# Designing a minibinder against HPr kinase

Our target is HPr kinase from Aquisalinus, or possibly one domain of it.

Target sequence: MGSGDRAPIRGTLNHASVVALAIDQDGPLAGVMIEGASGSGKSDLVLRLIEACPWQRTLLVADDSALVSVEGDRIIARPPGTIEGEIEIRGIGIATVPFRDMVRLRAIVRLSSNIRRMPDPETASPAGAGGHALPVLTIDPFQLSAPAKLRYGVRSIVAGHLPAGRQDKPLN

Starting binder: NRRDEAERTFRLQLRLLRKLARDIPNLSLRRADRGLRVAELVRDQARRDGASDEQMREIDEAYEQARRAYEEVRRRSERRNQ

The two are predicted to dock like this:
Amino acid sequence: MGSGDRAPIRGTLNHASVVALAIDQDGPLAGVMIEGASGSGKSDLVLRLIEACPWQRTLLVADDSALVSVEGDRIIARPPGTIEGEIEIRGIGIATVPFRDMVRLRAIVRLSSNIRRMPDPETASPAGAGGHALPVLTIDPFQLSAPAKLRYGVRSIVAGHLPAGRQDKPLN
Amino acid sequence: NRRDEAERTFRLQLRLLRKLARDIPNLSLRRADRGLRVAELVRDQARRDGASDEQMREIDEAYEQARRAYEEVRRRSERRNQ
Repeated sequence: MGSGDRAPIRGTLNHASVVALAIDQDGPLAGVMIEGASGSGKSDLVLRLIEACPWQRTLLVADDSALVSVEGDRIIARPPGTIEGEIEIRGIGIATVPFRDMVRLRAIVRLSSNIRRMPDPETASPAGAGGHALPVLTIDPFQLSAPAKLRYGVRSIVAGHLPAGRQDKPLN
Repeated sequence: NRRDEAERTFRLQLRLLRKLARDIPNLSLRRADRGLRVAELVRDQARRDGASDEQMREIDEAYEQARRAYEEVRRRSERRNQ
């Protein structure tokens, strides 16, 4: 590639980790944007999602920060860093895991210890998404079932079903 | 709250810029160039986000560290091609 042929870098930085999540044996990977402050369990959950993947197809896209943009009618996430596949594992150090350099986002995951039994449907638009909204799942990352709940929820979303709860119109 | 979110955004931006500055010296010219372009994008985002004068001074300083790191990689690359 010549010196004058560099594509512009686009996107808006978000404080999130992103995985390309396998939700079935051989279909497209679904992008999941996991929000939360540093130390909230994001990197641990990412590792658990990769390791628990039944098909060994789940890949890291971004650890702790991600660039988000709109390309056509899709919201795309990319890593902002220069060393791909790196994730910090508390107590161990820096590791390299299977990775991908972009994914279409299909869901936002928020981390919280306060989980409603029957949550209302929620959507949000991450910075850089041009106002396009994604479904939100709220997960307690410290439950043993967190990876399974997340994978099930995203599979439901991709299949066109919302998480349990009311299907009321959005406020305003 | 919005003040806490703005502070978290600033800290994220600054942390990434500093990481880029640390990483760039060990990269190929192509990867270092991408690193600097990401640093430019993050600095521009901080400005658009309305970072205070004090915050922008820290952002600009971290950006400059990344830029200097890139220039060192570029000079090293030029020596190999001579």

Every structure and every effect on binding we discuss is a computer prediction, with no measurement behind it.

## Round 1: Leu41Ile

In this binder, Leu41Ile is predicted not to alter binding appreciably. The leucine, in the second helix, rests against the target's Ile9, Arg10 and Gly11. Isoleucine holds on to Ile9 and Arg10 but lets go of Gly11, so a similarly sized hydrophobic side chain seems to serve about as well. The starting design remains the current lead.

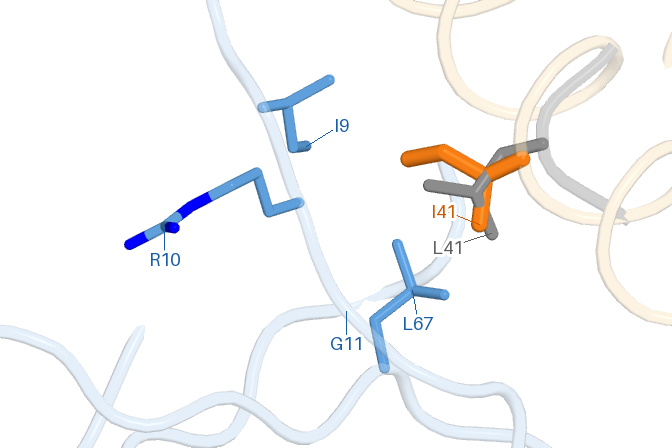
Leu41Ile beside the target's Ile9, Arg10, Gly11 and Leu67, with the old side chain gray, the new one orange and target residues blue. The close-ups each come from a single predicted structure, whose polar contacts are dashed; the text follows the consensus of the predictions, so the two can differ.

## Round 2: Arg34Lys

Introduced into the current lead, Arg34Lys produces a predicted gain in binding. From the second helix, arginine hydrogen-bonds to the target's backbone at Pro79 and Gly81, while lysine keeps only the Gly81 bond. Perhaps the slimmer tip fits this loop more easily, but the contacts alone don't explain the gain. We carry Lys34 forward.

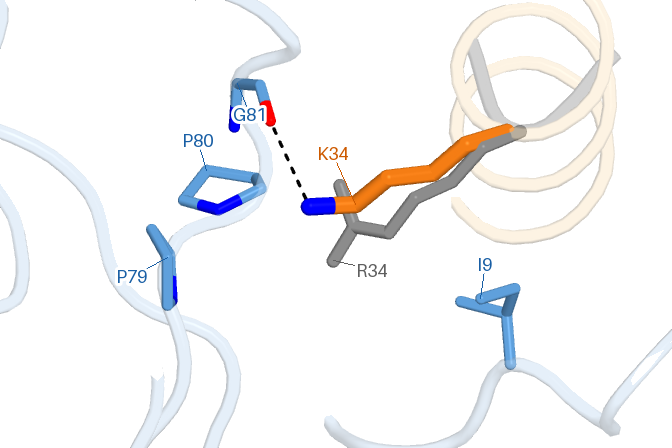
Arg34Lys with the target's Ile9, Pro79, Pro80 and Gly81.

## Round 3: Gln13Leu

Next comes Gln13Leu, and relative to the current lead, modelled binding deteriorates sharply. This first-helix glutamine only grazes the target's Leu13, whereas leucine settles against it. The binder's Val42 also reaches that residue, and its Leu41 reaches the target's Leu67, but the binder's Leu12 loses touch with the target's Leu13. The newcomer may be displacing a more useful neighbor, so we keep glutamine.

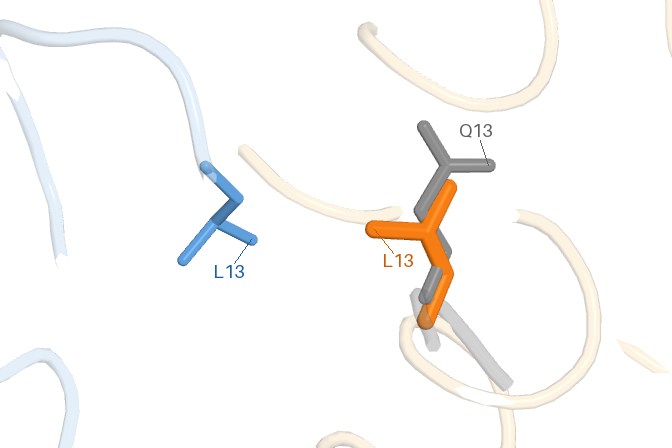
The binder's Gln13Leu substitution beside the target's Leu13.

## Round 4: Leu16Phe

Introducing Leu16Phe is expected to lower binding to the target considerably. In the first helix, both side chains lie against the target's Leu13 and Pro80, so we look around them. The binder's Leu41 gains the target's Leu67, but its Leu12 loses Ser65, and its Lys19 loses a salt bridge to Glu86, although Asp23 also escapes that like charge. In these surroundings, the ring may unsettle its neighbors. The current lead stands.

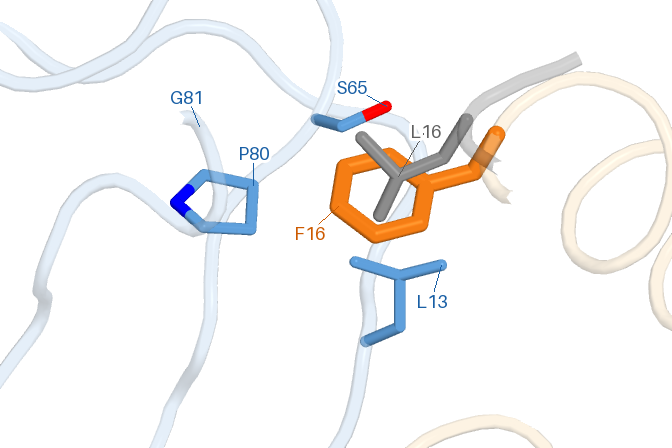
Leu16Phe with the target's Leu13, Ser65, Pro80 and Gly81.

## Round 5: Leu12Phe, Leu16Phe and Gly35Asp

In this binder, Leu12Phe, Leu16Phe and Gly35Asp together boost predicted binding. In the first helix, Phe12 keeps leucine's contacts with the target's Leu13, His15 and Ser65 and adds Asn14, while Phe16 adds Ser65 to Leu13 and Pro80. In the second helix, Asp35, like the glycine before it, only brushes the loop around the target's Thr82. The binder's Arg31 replaces its Leu27 against Thr82, and its Val42 meets the target's Leu13.

Notice that Leu16Phe fared badly alone, so its effect depends on its company. The two rings may cover the target's strands well as a pair, but we can't credit any one substitution. All three enter the current lead.

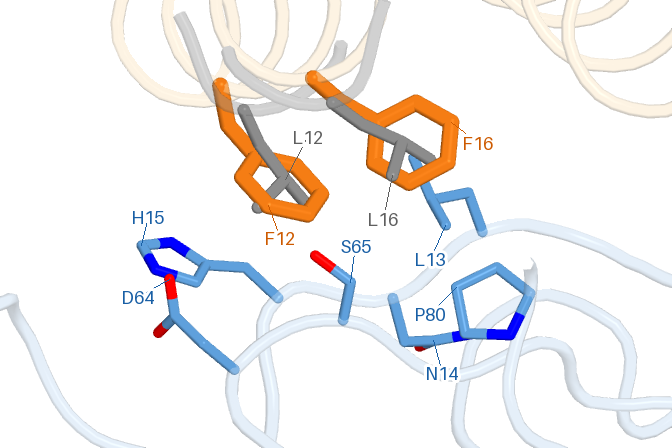
Leu12Phe and Leu16Phe with the target's Leu13, Asn14, His15, Asp64, Ser65 and Pro80.

## Round 6: Phe12Pro, Arg31Lys and Arg37Gln

Introduced into the current lead, Phe12Pro, Arg31Lys and Arg37Gln produce a large loss in computed binding. The variant has no reliable placement on the target. Previously, Phe12 covered the target's strands, and in the second helix Arg31 touched the target's Thr82 while Arg37 engaged Arg6, Ala7 and Ile9. Proline removes the ring and tends to break helices, making it a natural suspect, though this round can't isolate it. We keep none of them.

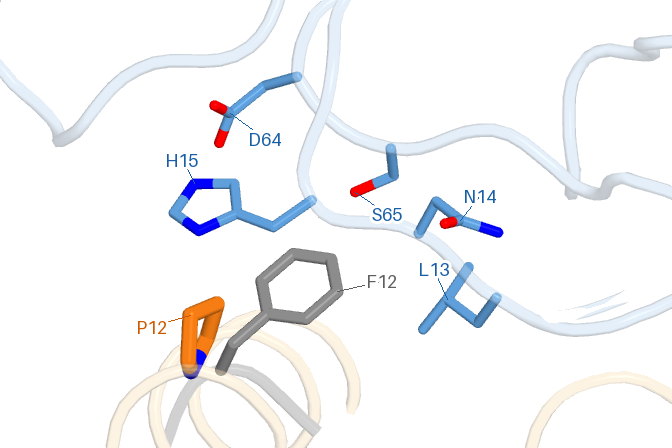
Phe12Pro, laid onto the earlier design's pose, with the target's Leu13, Asn14, His15, Asp64 and Ser65.

## Round 7: Asp35Ile

With Asp35Ile, predicted binding stays about level with the current lead. Aspartate skims the target's Pro80, Gly81 and Thr82, whereas isoleucine leans on Gly81. Nearby, the binder's Arg31 trades packing against Thr82 for a hydrogen bond to its backbone. Since acidic and hydrophobic side chains do equally well, this position seems permissive here. Asp35 stays.

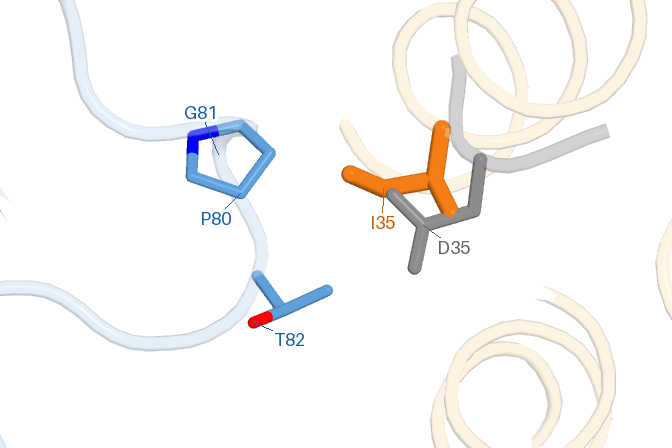
Asp35Ile with the target's Pro80, Gly81 and Thr82.

## Round 8: Phe12Trp

Introducing Phe12Trp is predicted to lower binding. Tryptophan keeps phenylalanine's packing partners and adds hydrogen bonds to the target's Ser65 and the backbone of Asp64. The binder's Asp35 gains contact with the target's Thr82, but its Gln45 slips off Thr12. The larger ring may nudge the helices out of their best fit, a cost that new hydrogen bonds need not repay. We retain Phe12.

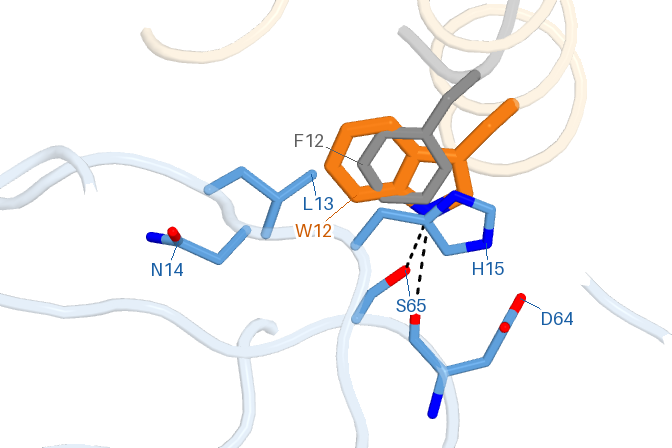
Phe12Trp with the target's Leu13, Asn14, His15, Asp64 and Ser65.

## Round 9: Gln45Val

In this binder, Gln45Val greatly reduces predicted binding. From the second helix, glutamine lies along the target's Thr12 and Leu13 and hydrogen-bonds to the Leu13 backbone. Valine, short and nonpolar, makes no lasting contact, and the binder's Lys34, Leu41 and Val42 lose the target's Ile9, Arg10 and Leu13, respectively. The amide probably anchors this helix to the strand, and we keep it.

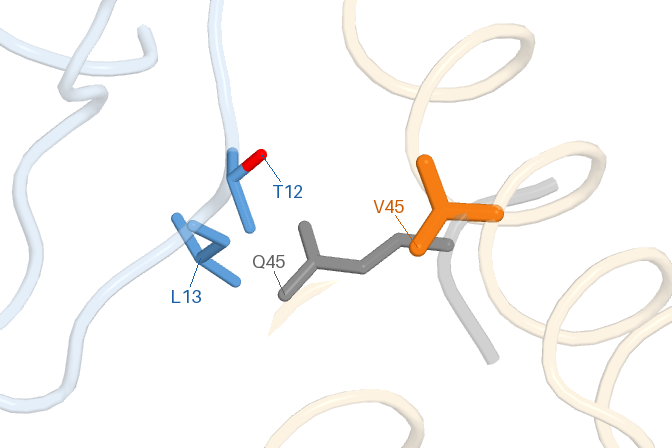
Gln45Val with the target's Thr12 and Leu13.

## Round 10: Phe12His

Introduced into the current lead, Phe12His produces a steep loss in modelled binding. No dependable complex emerges, so we can't inspect histidine's contacts. Phenylalanine spans the target's Leu13, Asn14, His15 and Ser65, and a smaller, more polar ring is probably a poor cover for that patch, which leucine also managed to occupy. Phe12 stays.

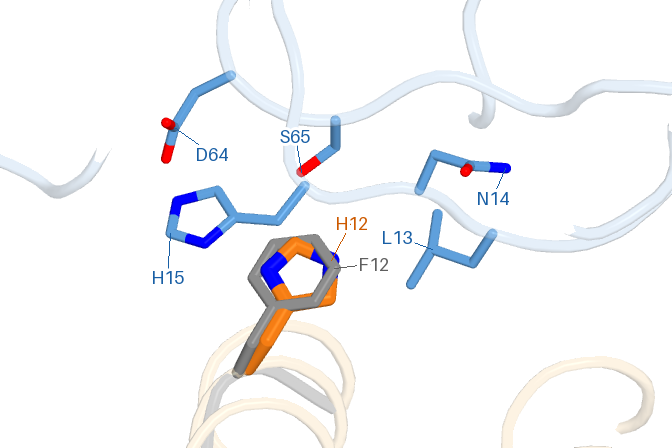
Phe12His, laid onto the earlier design's pose, with the target's Leu13, Asn14, His15, Asp64 and Ser65.

## Round 11: Gln45Tyr

For Gln45Tyr, computed binding falls far below that of the current lead. Tyrosine still touches the target's Thr12, but gives up both the packing and the backbone hydrogen bond at Leu13. A short side chain and a long one have now each lost that bond, which suggests that a precisely placed amide matters more than bulk. We keep Gln45.

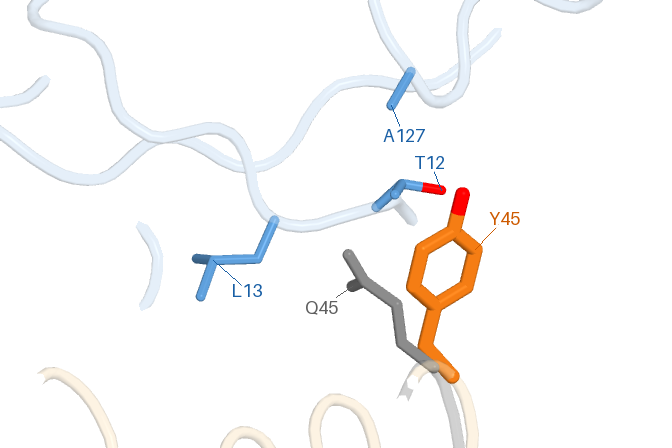
Gln45Tyr with the target's Thr12, Leu13 and Ala127.

## Round 12: Phe12Ile, Phe16His and Val38Phe

Introducing Phe12Ile, Phe16His and Val38Phe is expected to lower binding drastically. The variant finds no trustworthy position on the target. These substitutions replace both rings over the target's Leu13 and Ser65 and enlarge the second-helix valine that rests on its Pro80. Lost hydrophobic cover, added polarity or crowding could each be responsible. The current lead is unchanged.

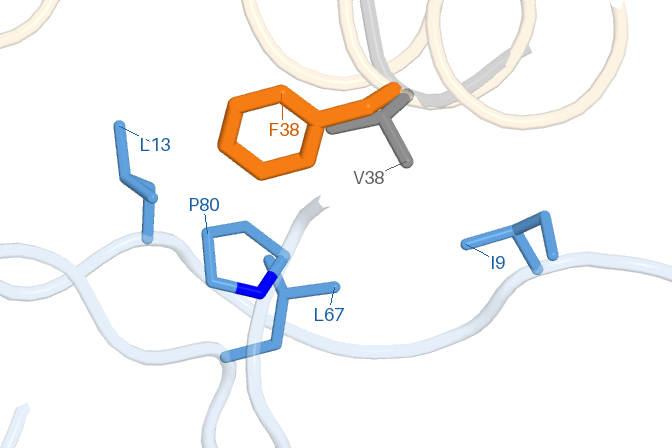
Val38Phe, laid onto the earlier design's pose, with the target's Ile9, Leu13, Leu67 and Pro80.

## Round 13: Asp23His

In this binder, Asp23His boosts predicted binding. The first-helix aspartate hardly reaches the target's Ile83, while histidine sits against it and hydrogen-bonds to Thr82. The binder's Lys19 and Leu20 also close in on Ile83, and its Arg31 bonds to the Thr82 backbone. A ring that can both pack and hydrogen-bond seems well matched to this partly polar, partly hydrophobic loop. His23 joins the current lead.

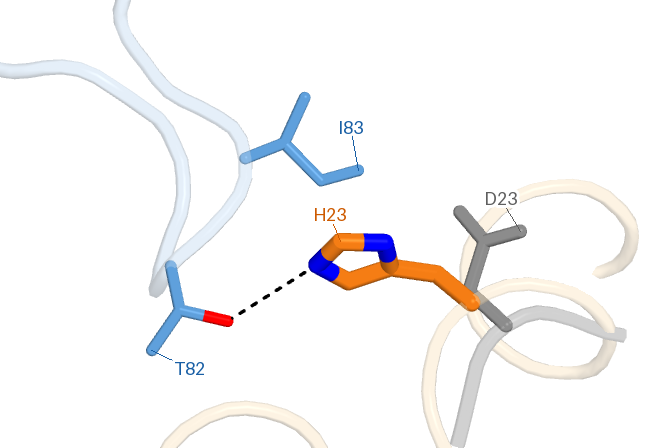
Asp23His with the target's Thr82 and Ile83.

## Round 14: Asp33Ile

Introduced into the current lead, Asp33Ile produces a loss in predicted binding. This second-helix aspartate forms a salt bridge with the target's Arg6, and isoleucine finds no stable partner. The binder's Val38 picks up the target's Ile9, but its Lys19 and Leu20 leave Ile83 and its Lys34 leaves Gly81. The charge pair may help hold the whole binder in position, and we keep Asp33.

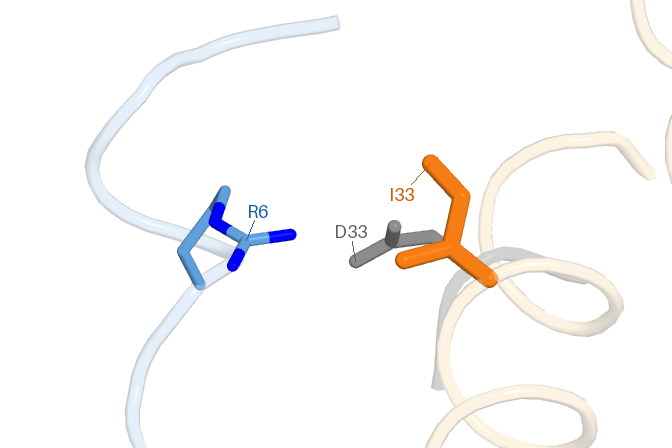
Asp33Ile with the target's Arg6.

## Round 15: Asp33Gln, Asp35His and Gln45Ile

Now take Asp33Gln, Asp35His and Gln45Ile together: against the current lead, modelled binding deteriorates severely. Gln33 loses the salt bridge to the target's Arg6. Asp35 by now hydrogen-bonds to the target's Thr82, and histidine exchanges that for contact with Ile83. Ile45 touches the target's Ile9 and Leu13 without the backbone bond.

The binder shifts, forming new salt bridges to the target's Asp64 and Glu86, while its Phe16 leaves Leu13 and its Lys19 and Leu20 leave Ile83. Removing several polar anchors plausibly lets it slide, though we can't apportion the blame. None is carried forward.

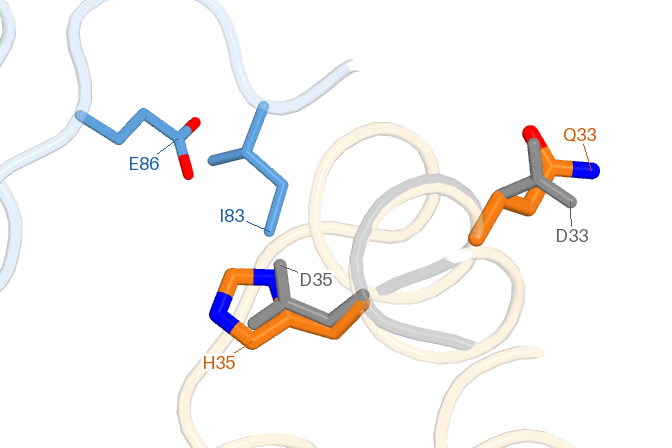
Asp35His and Asp33Gln, with the old binder laid onto the new pose, beside the target's Ile83 and Glu86.

## Round 16: Leu20Pro, Arg31Lys and Lys34Leu

Introducing Leu20Pro, Arg31Lys and Lys34Leu is predicted to lower binding heavily. No convincing bound arrangement remains. All three original residues face one target loop: Leu20 touches Ile83, Arg31 engages Thr82 and forms a salt bridge with Glu84, and Lys34 lies along Gly81 and Thr82. Proline may distort the first helix, and the other substitutions may loosen the hold on that loop. We keep the current lead.

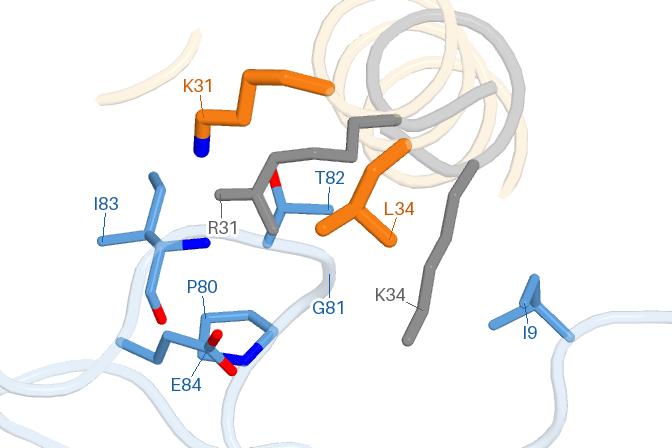
Lys34Leu and Arg31Lys, laid onto the earlier design's pose, with the target's Ile9, Pro80, Gly81, Thr82, Ile83 and Glu84.

## Round 17: Leu20Tyr

In this binder, Leu20Tyr sharply reduces computed binding. Leucine makes a simple hydrophobic contact with the target's Ile83, and with tyrosine the binder can't be placed with confidence. The long, rigid ring may not fit that space, although we have no new contacts to confirm it. Leu20 stays.

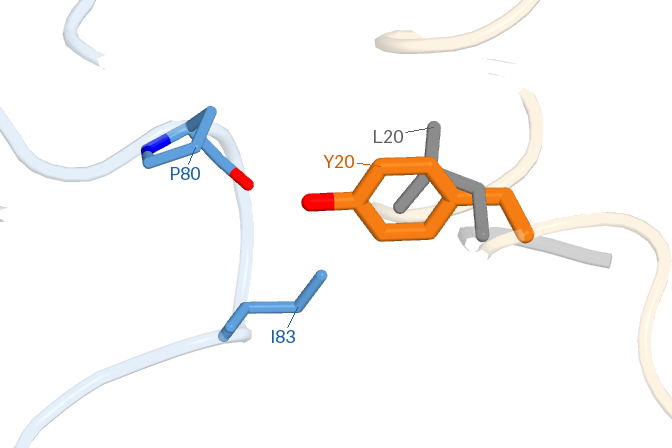
Leu20Tyr, laid onto the earlier design's pose, with the target's Pro80 and Ile83.

## Round 18: Arg37Gln

Introduced into the current lead, Arg37Gln produces no net change in predicted binding. Arginine touches the target's Arg6 and Ile9 and bonds to the Ala7 backbone, at the price of bringing two positive charges together. Glutamine avoids that repulsion and both touches Ile9 and bonds to its backbone. The trade appears even, which also points toward the other substitutions in round 6. We retain Arg37.

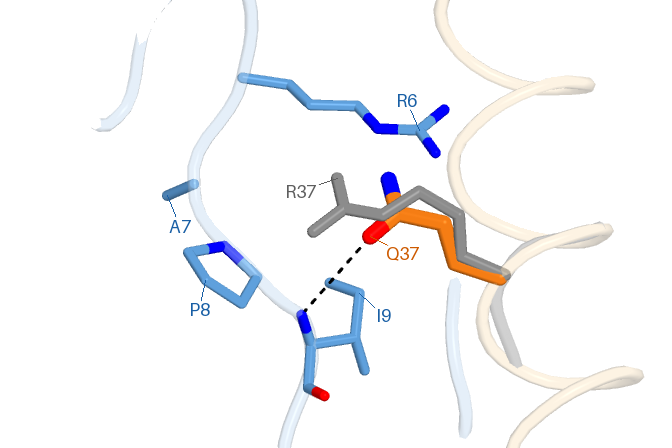
Arg37Gln with the target's Arg6, Ala7, Pro8 and Ile9.

## What this target wants from a binder

The best design overall comes from round 13 and carries Leu12Phe, Leu16Phe, Asp23His, Arg34Lys and Gly35Asp. It is predicted to bind far better than the starting design, with a confidently modelled interface.

Final binder: NRRDEAERTFRFQLRFLRKLARHIPNLSLRRADKDLRVAELVRDQARRDGASDEQMREIDEAYEQARRAYEEVRRRSERRNQ

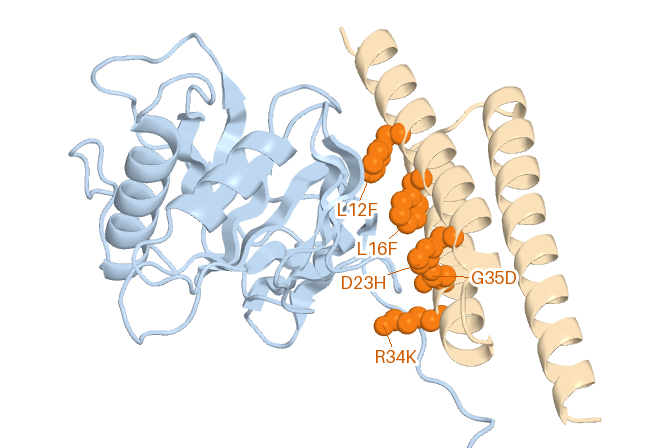
The whole final complex, with the target pale blue, the binder pale orange and side chains that differ from the start as orange spheres.

The predictions favor hydrophobic cover over the target's Leu13, His15, Ser65 and Pro80, supplied by the binder's Phe12 and Phe16, with Val38 and Val42 alongside. Those rings succeed as part of a combination, and position 12 prefers phenylalanine to tryptophan or histidine. At binder position 41, leucine or isoleucine suits the target's Ile9 and Arg10.

For the target's loop from Gly81 to Glu84, they favor mixed chemistry: leucine at binder position 20, histidine at 23 and lysine at 34, supported by Arg31 and Asp35. They also favor keeping two polar anchors, the binder's Gln45 on the target's Leu13 backbone and its Asp33 opposite the target's Arg6. Position 37 accepts arginine or glutamine.

The predictions argue against replacing those anchors, against leucine at binder position 13 or tyrosine at 20 and, more tentatively, against proline in the first helix. Above all, they favor side chains that fit without dislodging their neighbors, since an added contact does not by itself make a better design.